# Side-chain changes in a minibinder against Thioclava cytochrome c

A binder for this site on cytochrome c from Thioclava has to fit a helical surface of mixed chemistry. Glycines leave stretches of backbone exposed, a few nonpolar side chains lie among them, and the site also carries lysines, an arginine and an aspartate. The problem is to cover the uncharged surface closely while accommodating the charges around it.

Target sequence: MRKSLLALTFLLPATAVLAQSPEDAVKARQGYFEMLGAQMAVLGPMAQGKIDFDATKAQIATDNIAALAKVNVAPLFMEGTSTDDMADTKAKPEIWSNMELFGEKATAFHEAAAEISAAAGSLETLQPAVGKLGGSCKGCHDEFRAK

Starting minibinder, 74 residues: RRRKFDYDKDKLTIKDLINFSRDYQDEYGDTEEAIEELKEELEEIKEDVSDNKELVDNIDGLKYNLEMALDKLR

Backbone model:
């Protein structure tokens, strides 16, 4: 009865958890950006006057963006997870060859996202904050997201 | 088809940009052609006000929303 050898199999999970797969990292960052996109789908039409301003819905969406901005997503951008390496991503290889510009775009996003919760109380404050956040999204996507 | 946006670049506001974009879409619809023409007009304005970071950021935000709308048409 060699049941003690099977216990060694259960002792490895902690070290295996530290070795994140490229595929799992890509799925995680895609989900993160989908959550952001869902918040923008609420705020964009309000800011443009296409739907009525709703302070409660705006506060929820802006608070969600502020919470998402606190997540450090950098570990999810593993090398070897670009469009050159995998079919199931839109991340361009330029992310890793131009990391200074990628960092600048990430900073612009974090700045816009950090201030957006305070802007949700009125349409007048929400409009410029949503514009700044949307501009940060476009600035990164133009350089680093494949069509 | 395209409506000319008449503005003084030194007095242009974010609200002016939002109203222009909305009014353009209300007048010409949300077809791929109309959205692409609106994006071109916004890009010309962006070049004209390129030293005003706040306006540039908000023009890019408007263009981002238009690009999302194009994705749904395609």
């Amino acid at each position: 009865m060699r049941k003690s050898l099977l216990a060694l199999t259960f002792l490895l999970p902690a070290t295996a958890v530290l070795a994140q797969s490229p595929e799992d990292a890509v799925k995680a960052r895609q989900g993160y950006f989908e959550m952001l996109g869902a918040q923008m789908a609420v705020l964009g039409p309000m800011a443009q006057g296409k739907i009525d301003f709703d302070a409660t819905k705006a506060q929820i969406a802006t608070d969600n963006i502020a919470a998402l901005a606190k997540v450090n997503v950098a570990p999810l951008f593993m090398e070897g997870t670009s469009t050159d390496d995998m079919a199931d991503t839109k991340a361009k290889p330029e992310i890793w060859s131009n990391m200074e510009l990628f960092g600048e775009k990430a900073t612009a996003f974090h700045e816009a996202a950090a201030e957006i919760s305070a802007a949700a109380g009125s349409l007048e404050t929400l409009q410029p904050a949503v514009g700044k956040l949307g501009g940060s999204c476009k600035g990164c996507h133009d350089e680093f997201r494949a069509k | 088809r395209r409506r000319k946006f008449d503005y003084d670049k030194d007095k242009l506001t974010i609200k002016d940009l939002i109203n222009f974009s909305r009014d353009y879409q209300d007048e010409y619809g949300d077809t791929e052609e109309a959205i692409e023409e609106l994006k071109e007009e916004l890009e010309e304005i962006k070049e004209d006000v390129s030293d005003n970071k706040e306006l540039v950021d908000n023009i890019d935000g408007l263009k981002y929303n238009l690009e999302m709308a194009l994705d749904k048409l395609r």

All structures and effects on binding described here are computational predictions, and none comes from experiment.

In the starting model, the binder engages the target through its first and third helices. On helix 1, I14 rests against target P128, I18 against target Q48 and Q127, and R22 against target G49, while Q25 forms a hydrogen bond with target K50. Helix 3 runs along the target from G131 to D142 and also reaches target Q48. Each mutant is made from, and compared with, the best design at that point, called the parent. Changes always refer to binder residues.

## Mutant 1: E37->D

E37 lies on binder helix 2 and has no persistent contact with the target. Shortening it to aspartate is predicted to leave binding about the same, and the parent is retained.

D37 likewise stays clear of the target. Elsewhere, binder R74 comes near the like charge of target K90, with no evident cost. A change that preserves charge away from the interface probably has little to act on.

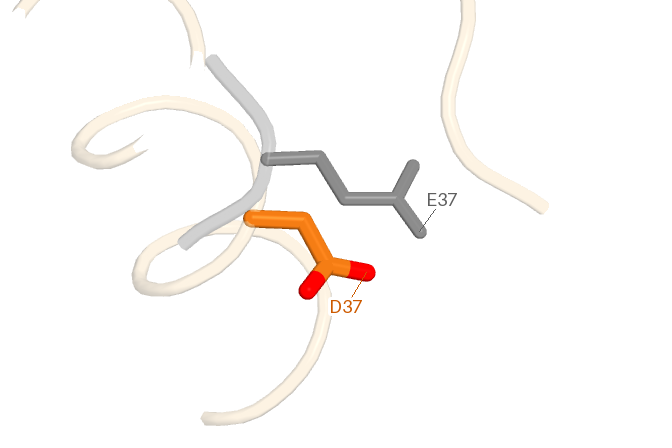
The E37->D change, with no target residue near enough to draw; close-ups show the old side chain in gray, the new one in orange and target residues in blue. Only one of the repeated predictions is pictured each time, with dashes for its possible hydrogen bonds; only those that persist from model to model count as bonds in the text.

## Mutant 2: Y64->M and E67->D

Both positions are on helix 3. Y64 lies against target G134, C137 and K138, while E67 forms a salt bridge with target K138 but also sits near the negative charge of target D142. Together, the changes have essentially no predicted effect on binding, and neither is kept.

M64 covers the same residues as the tyrosine and also reaches target H141. D67 keeps the salt bridge and is no longer close to D142, while binder N65 loses its contact with target Q48. Methionine may be long and nonpolar enough to stand in for the ring, although offsetting effects of the two changes cannot be excluded.

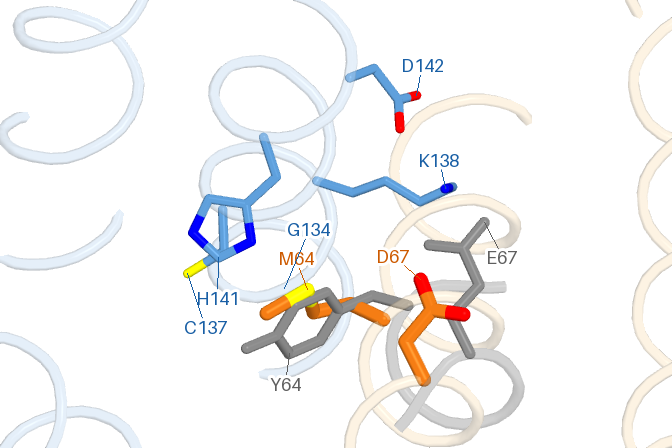
Y64->M and E67->D beside target G134, C137, K138, H141 and D142.

## Mutant 3: D60->W

D60, on helix 3, sits against the side chain of target K138. Tryptophan here is predicted to impair binding severely, so the parent stands.

The mutant has no reliably modelled binding arrangement, and its contacts cannot be interpreted. A plausible explanation is that the bulky indole does not fit where the helices approach each other. The change also removes a negative charge from beside the lysine.

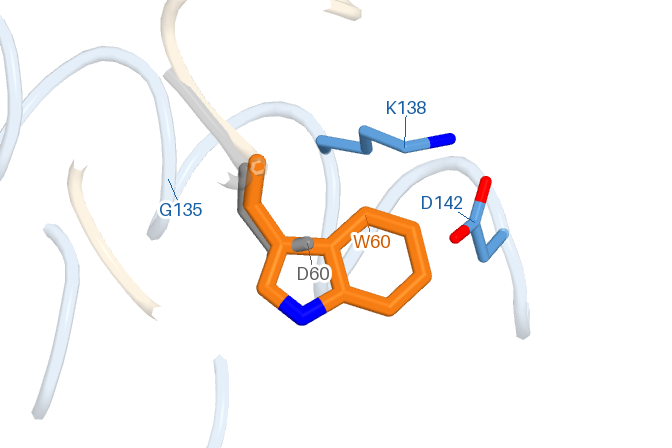
D60->W with target G135, K138 and D142.

## Mutant 4: D60->A and G61->D

This mutant replaces the aspartate next to target K138 and also its neighbor G61, which only grazes target G131, G134 and G135. Predicted binding is greatly impaired, and both changes are discarded.

Again, the binder cannot be placed on the target with confidence. Where glycine faces glycines, two backbones can come very close, so an aspartate at position 61 might both crowd the interface and bury a charge. The loss of D60 could also contribute, and this pair does not separate the two effects.

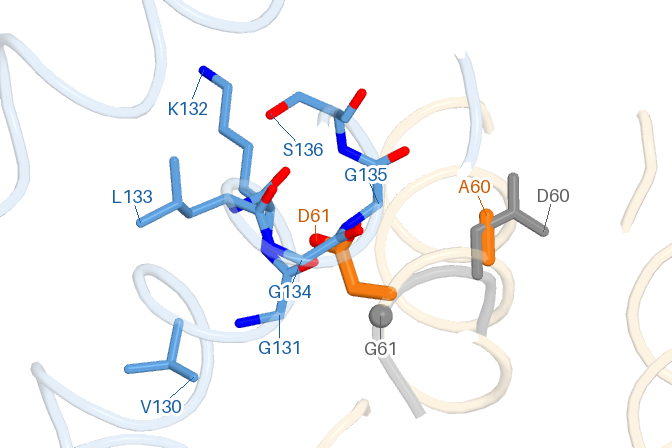
D60->A and G61->D, with the mutant superimposed on the parent's pose, alongside target V130 through S136.

## Mutant 5: K63->L

K63, on helix 3, touches target K138, bringing two positive charges close together. The change to leucine is predicted to improve binding, and this mutant becomes the parent.

L63 still lies against K138, now without the like-charge pairing. A lysine has a hydrocarbon stretch below its charged tip, and leucine can make nonpolar contact with that stretch. Relief of repulsion with packing preserved is the likely source of the gain, which comes even though binder N65 loses contact with target Q48.

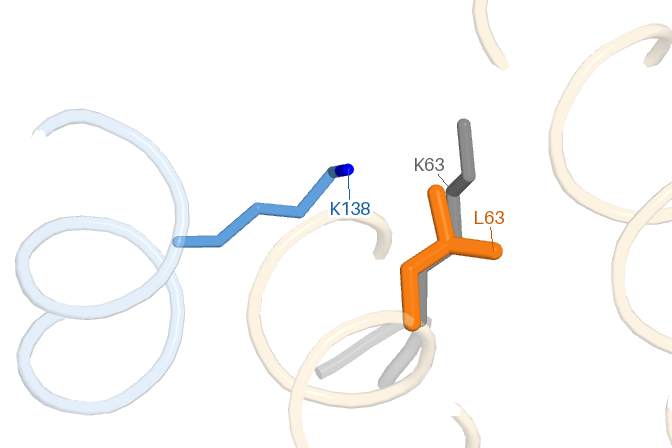
K63->L next to target K138.

## Mutant 6: Y64->V

In the current parent, Y64 spreads across target G134, C137, K138 and H141. Valine in its place is predicted to impair binding and is not adopted.

V64 retains C137 and K138 but no longer reaches G134 or H141. On helix 2, binder E43 gains a salt bridge with target K138, while binder K46 moves near that same positive charge. The short, branched valine probably covers too little surface, and it is also less suited to a helix. This fits the tolerance of the longer methionine in mutant 2.

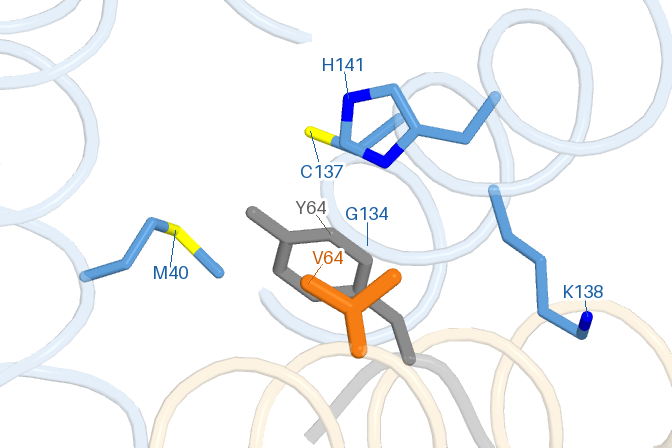
Y64->V with target M40, G134, C137, K138 and H141.

## Mutant 7: D6->K

D6 belongs to a loop near the binder's N terminus and makes no lasting contact with the target. Reversing its charge produces no appreciable difference in predicted binding, so the parent keeps D6.

K6 is also out of contact. The charge at this position presumably lies too far from the site to matter.

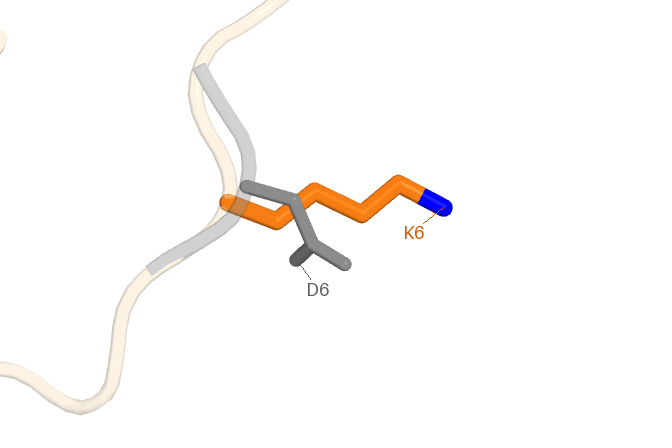
D6->K, with no target residue close enough to be shown.

## Mutant 8: D60->Y

Here tyrosine replaces the helix 3 aspartate that rests against target K138. The change is predicted to impair binding, and D60 remains in the parent.

Y60 touches target G135 as well as K138, and binder D30 picks up a salt bridge with target K50, so added contacts alone do not make a better design. Every mutant so far that lacks D60 fares worse than its parent. This suggests that a small acidic side chain suits the space beside K138, although the alanine result is confounded by its partner change.

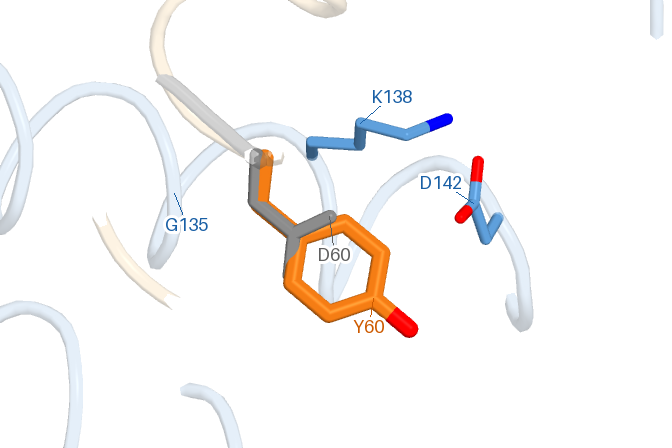
D60->Y beside target G135, K138 and D142.

## Mutant 9: E43->M

E43, on helix 2, makes only marginal contact with target K138. With methionine here, binding is predicted to be largely unchanged, and the parent is kept.

M43 has no consistent contact with the target. The glutamate apparently contributes little from this distance, and the nonpolar replacement finds no target surface to cover.

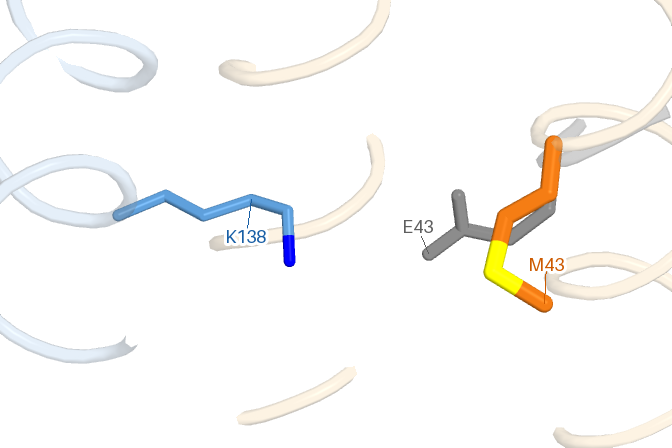
E43->M with target K138.

## Mutant 10: D57->E

D57, on helix 3, lightly brushes target G131, K132 and G135. Lengthening it to glutamate is predicted to improve binding, and the change is carried forward.

E57 now lies against target K132. The extra methylene probably supplies the reach needed to settle along the lysine while keeping a complementary charge nearby. The modelled contact is one of packing, with no defined salt bridge.

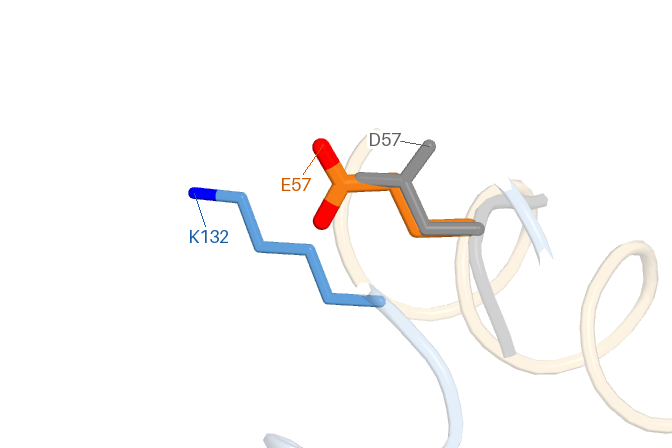
D57->E next to target K132.

## Mutant 11: N65->F and L66->S

These changes are adjacent on helix 3. In the parent, N65 only skims target Q48, and L66 has no stable target contact. The pair is predicted to improve binding, and both changes pass into the new parent.

F65 nestles against target M40, G44, Q48 and V130, whereas S66 stays off the interface. Binder Y64 also gains contact with target M40, and binder K46 comes near the like charge of target K138. Burial of the phenyl ring against methionine, valine and exposed glycine backbone is a reasonable explanation. Neither change is tested alone, however, so the gain belongs to the pair.

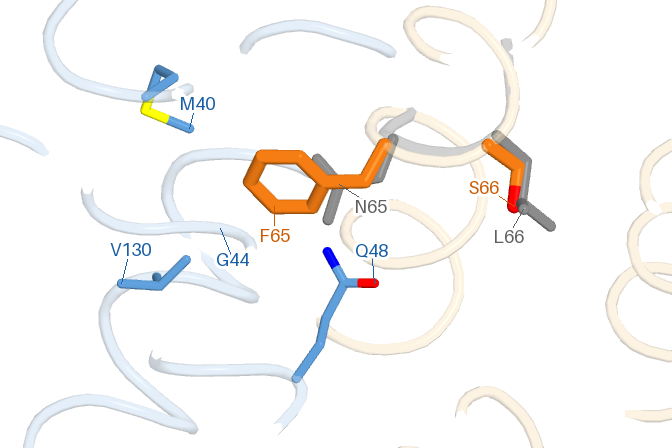
N65->F and L66->S with target M40, G44, Q48 and V130.

## Mutant 12: D30->E

D30 lies in the loop after helix 1, without a sustained target contact. Predicted binding is about the same with glutamate, and the change is not kept.

The longer E30 does form a salt bridge with target K50. An ion pair at the edge of an interface may yield little because water already solvates both charges well.

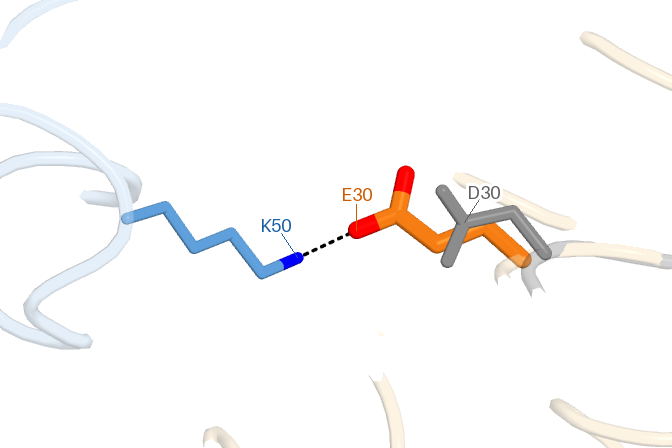
D30->E beside target K50.

## Mutant 13: E67->D

The change at position 67 is now made alone. The parent's E67 pairs with target K138 and lies near target D142. Aspartate is predicted to neither improve nor impair binding appreciably, so E67 stays.

In this background, D67 has no regular contact with the target. Binder D60 gains contact with target G135, and binder M68 with target A41. Losing attraction to K138 may be balanced by escaping repulsion from D142, or by these small adjustments elsewhere.

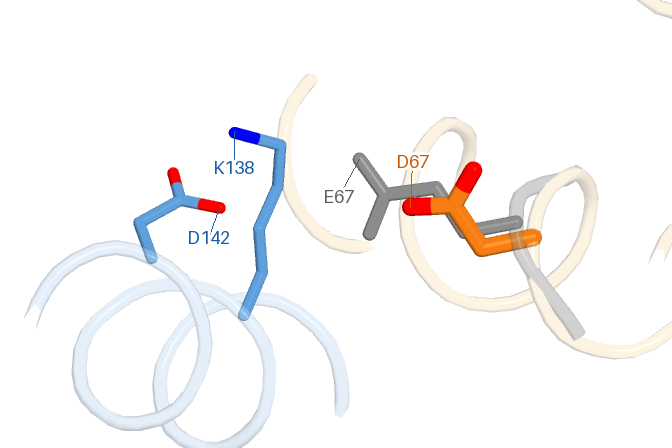
E67->D with target K138 and D142.

## Mutant 14: E57->W

E57 lies along target K132 in the parent. A large impairment of binding is predicted when tryptophan takes its place, and the mutant is set aside.

W57 still touches K132, so the contacts alone do not explain the loss. The missing negative charge or the bulk of a rigid ring near the target helix may be responsible.

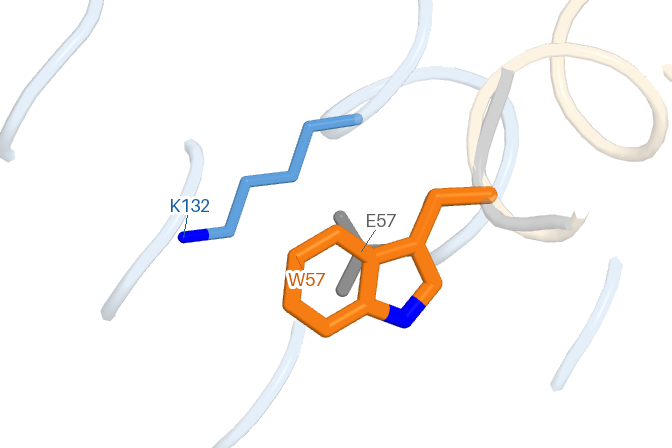
E57->W next to target K132.

## Mutant 15: R74->K

R74 is the binder's C-terminal residue and does not steadily engage the target. Lysine makes no real difference to predicted binding, and the parent is unchanged.

K74 forms no lasting contact either, as might be expected for an exchange of positive residues at a chain end.

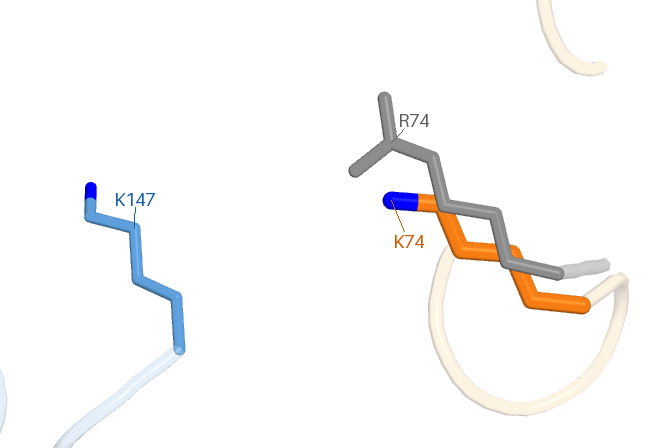
R74->K with target K147.

## Mutant 16: E67->Q

This change removes the charge of E67, which sits between its salt-bridge partner, target K138, and the acidic target D142. The mutant is predicted to bind about as well as the parent and does not replace it.

Q67 makes no persistent target contact, while binder D60 now forms a salt bridge with K138. D60 may compensate for the lost pairing. Together with the aspartate mutants, this suggests that the salt bridge from position 67 is dispensable.

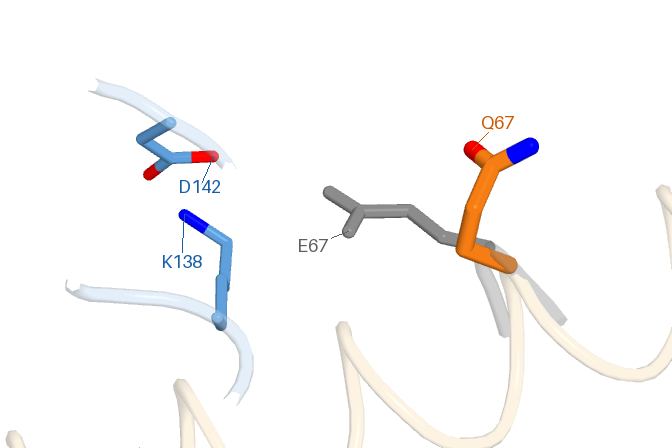
E67->Q beside target K138 and D142.

## Mutant 17: E57->D and N58->H

On helix 3, E57 rests against target K132 and N58 against target G131. Changing both is predicted to impair binding, and the parent is retained.

D57 loses the K132 contact and only grazes target G131 and G135, while H58 stays against G131. Binder M68 gains contact with target A41, but a salt bridge between binder D71 and target R145 disappears. The shorter reach at position 57 is a likely contributor, since it reverses the change in mutant 10. The effect of histidine itself is unresolved.

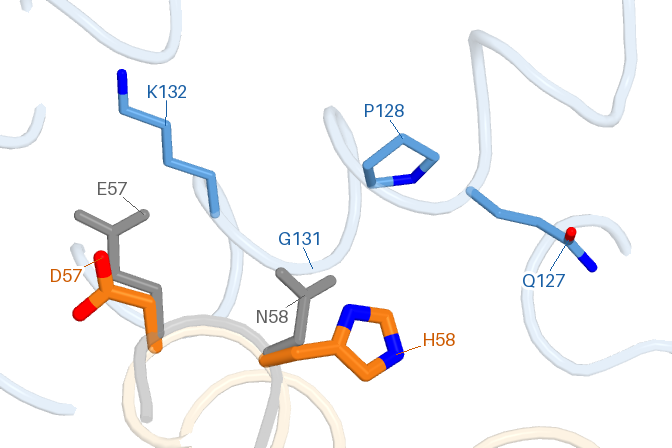
E57->D and N58->H with target Q127, P128, G131 and K132.

## The resulting design

The best design is mutant 11, which carries D57->E, K63->L, N65->F and L66->S. Its interface is modelled with confidence, and it is predicted to bind far better than the starting design.

Final sequence: RRRKFDYDKDKLTIKDLINFSRDYQDEYGDTEEAIEELKEELEEIKEDVSDNKELVENIDGLLYFSEMALDKLR

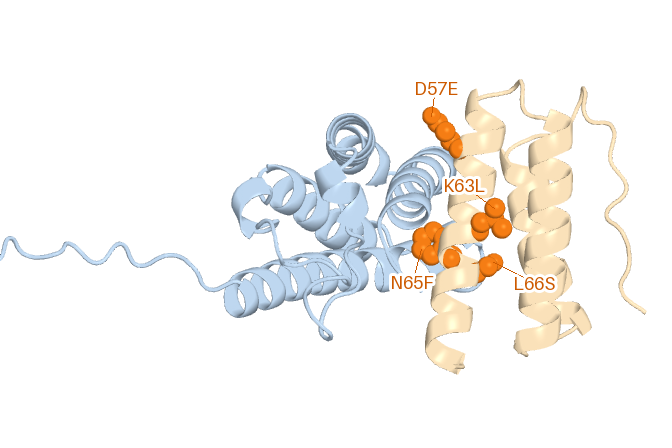
The whole final complex, with the target in pale blue, the binder in pale orange and side chains that differ from the start as orange spheres.

## What the predictions favor at this site

The modelled interface centers on binder helix 3. The predictions favor a large nonpolar or aromatic side chain at position 64, over target M40, G134 and C137. Beside it, they favor F65 against target M40, G44, Q48 and V130, as tested together with S66. Near target K138, they favor leucine over lysine at position 63 and the small acidic D60. Near target K132, they favor glutamate at position 57, which combines reach with negative charge.

Binder I14, I18, R22 and Q25 supply the helix 1 contacts, and binder D71 pairs with target R145, but none of these positions is varied. Position 67 tolerates glutamate, aspartate or glutamine, and the peripheral changes, including a new salt bridge to target K50, bring no predicted gain.

The predictions argue against bulky aromatics at positions 57 and 60, a short side chain such as valine at 64, and a positive charge at 63. Keeping G61 and N58 also appears prudent where the binder faces the target's glycines, although each is replaced only alongside another change.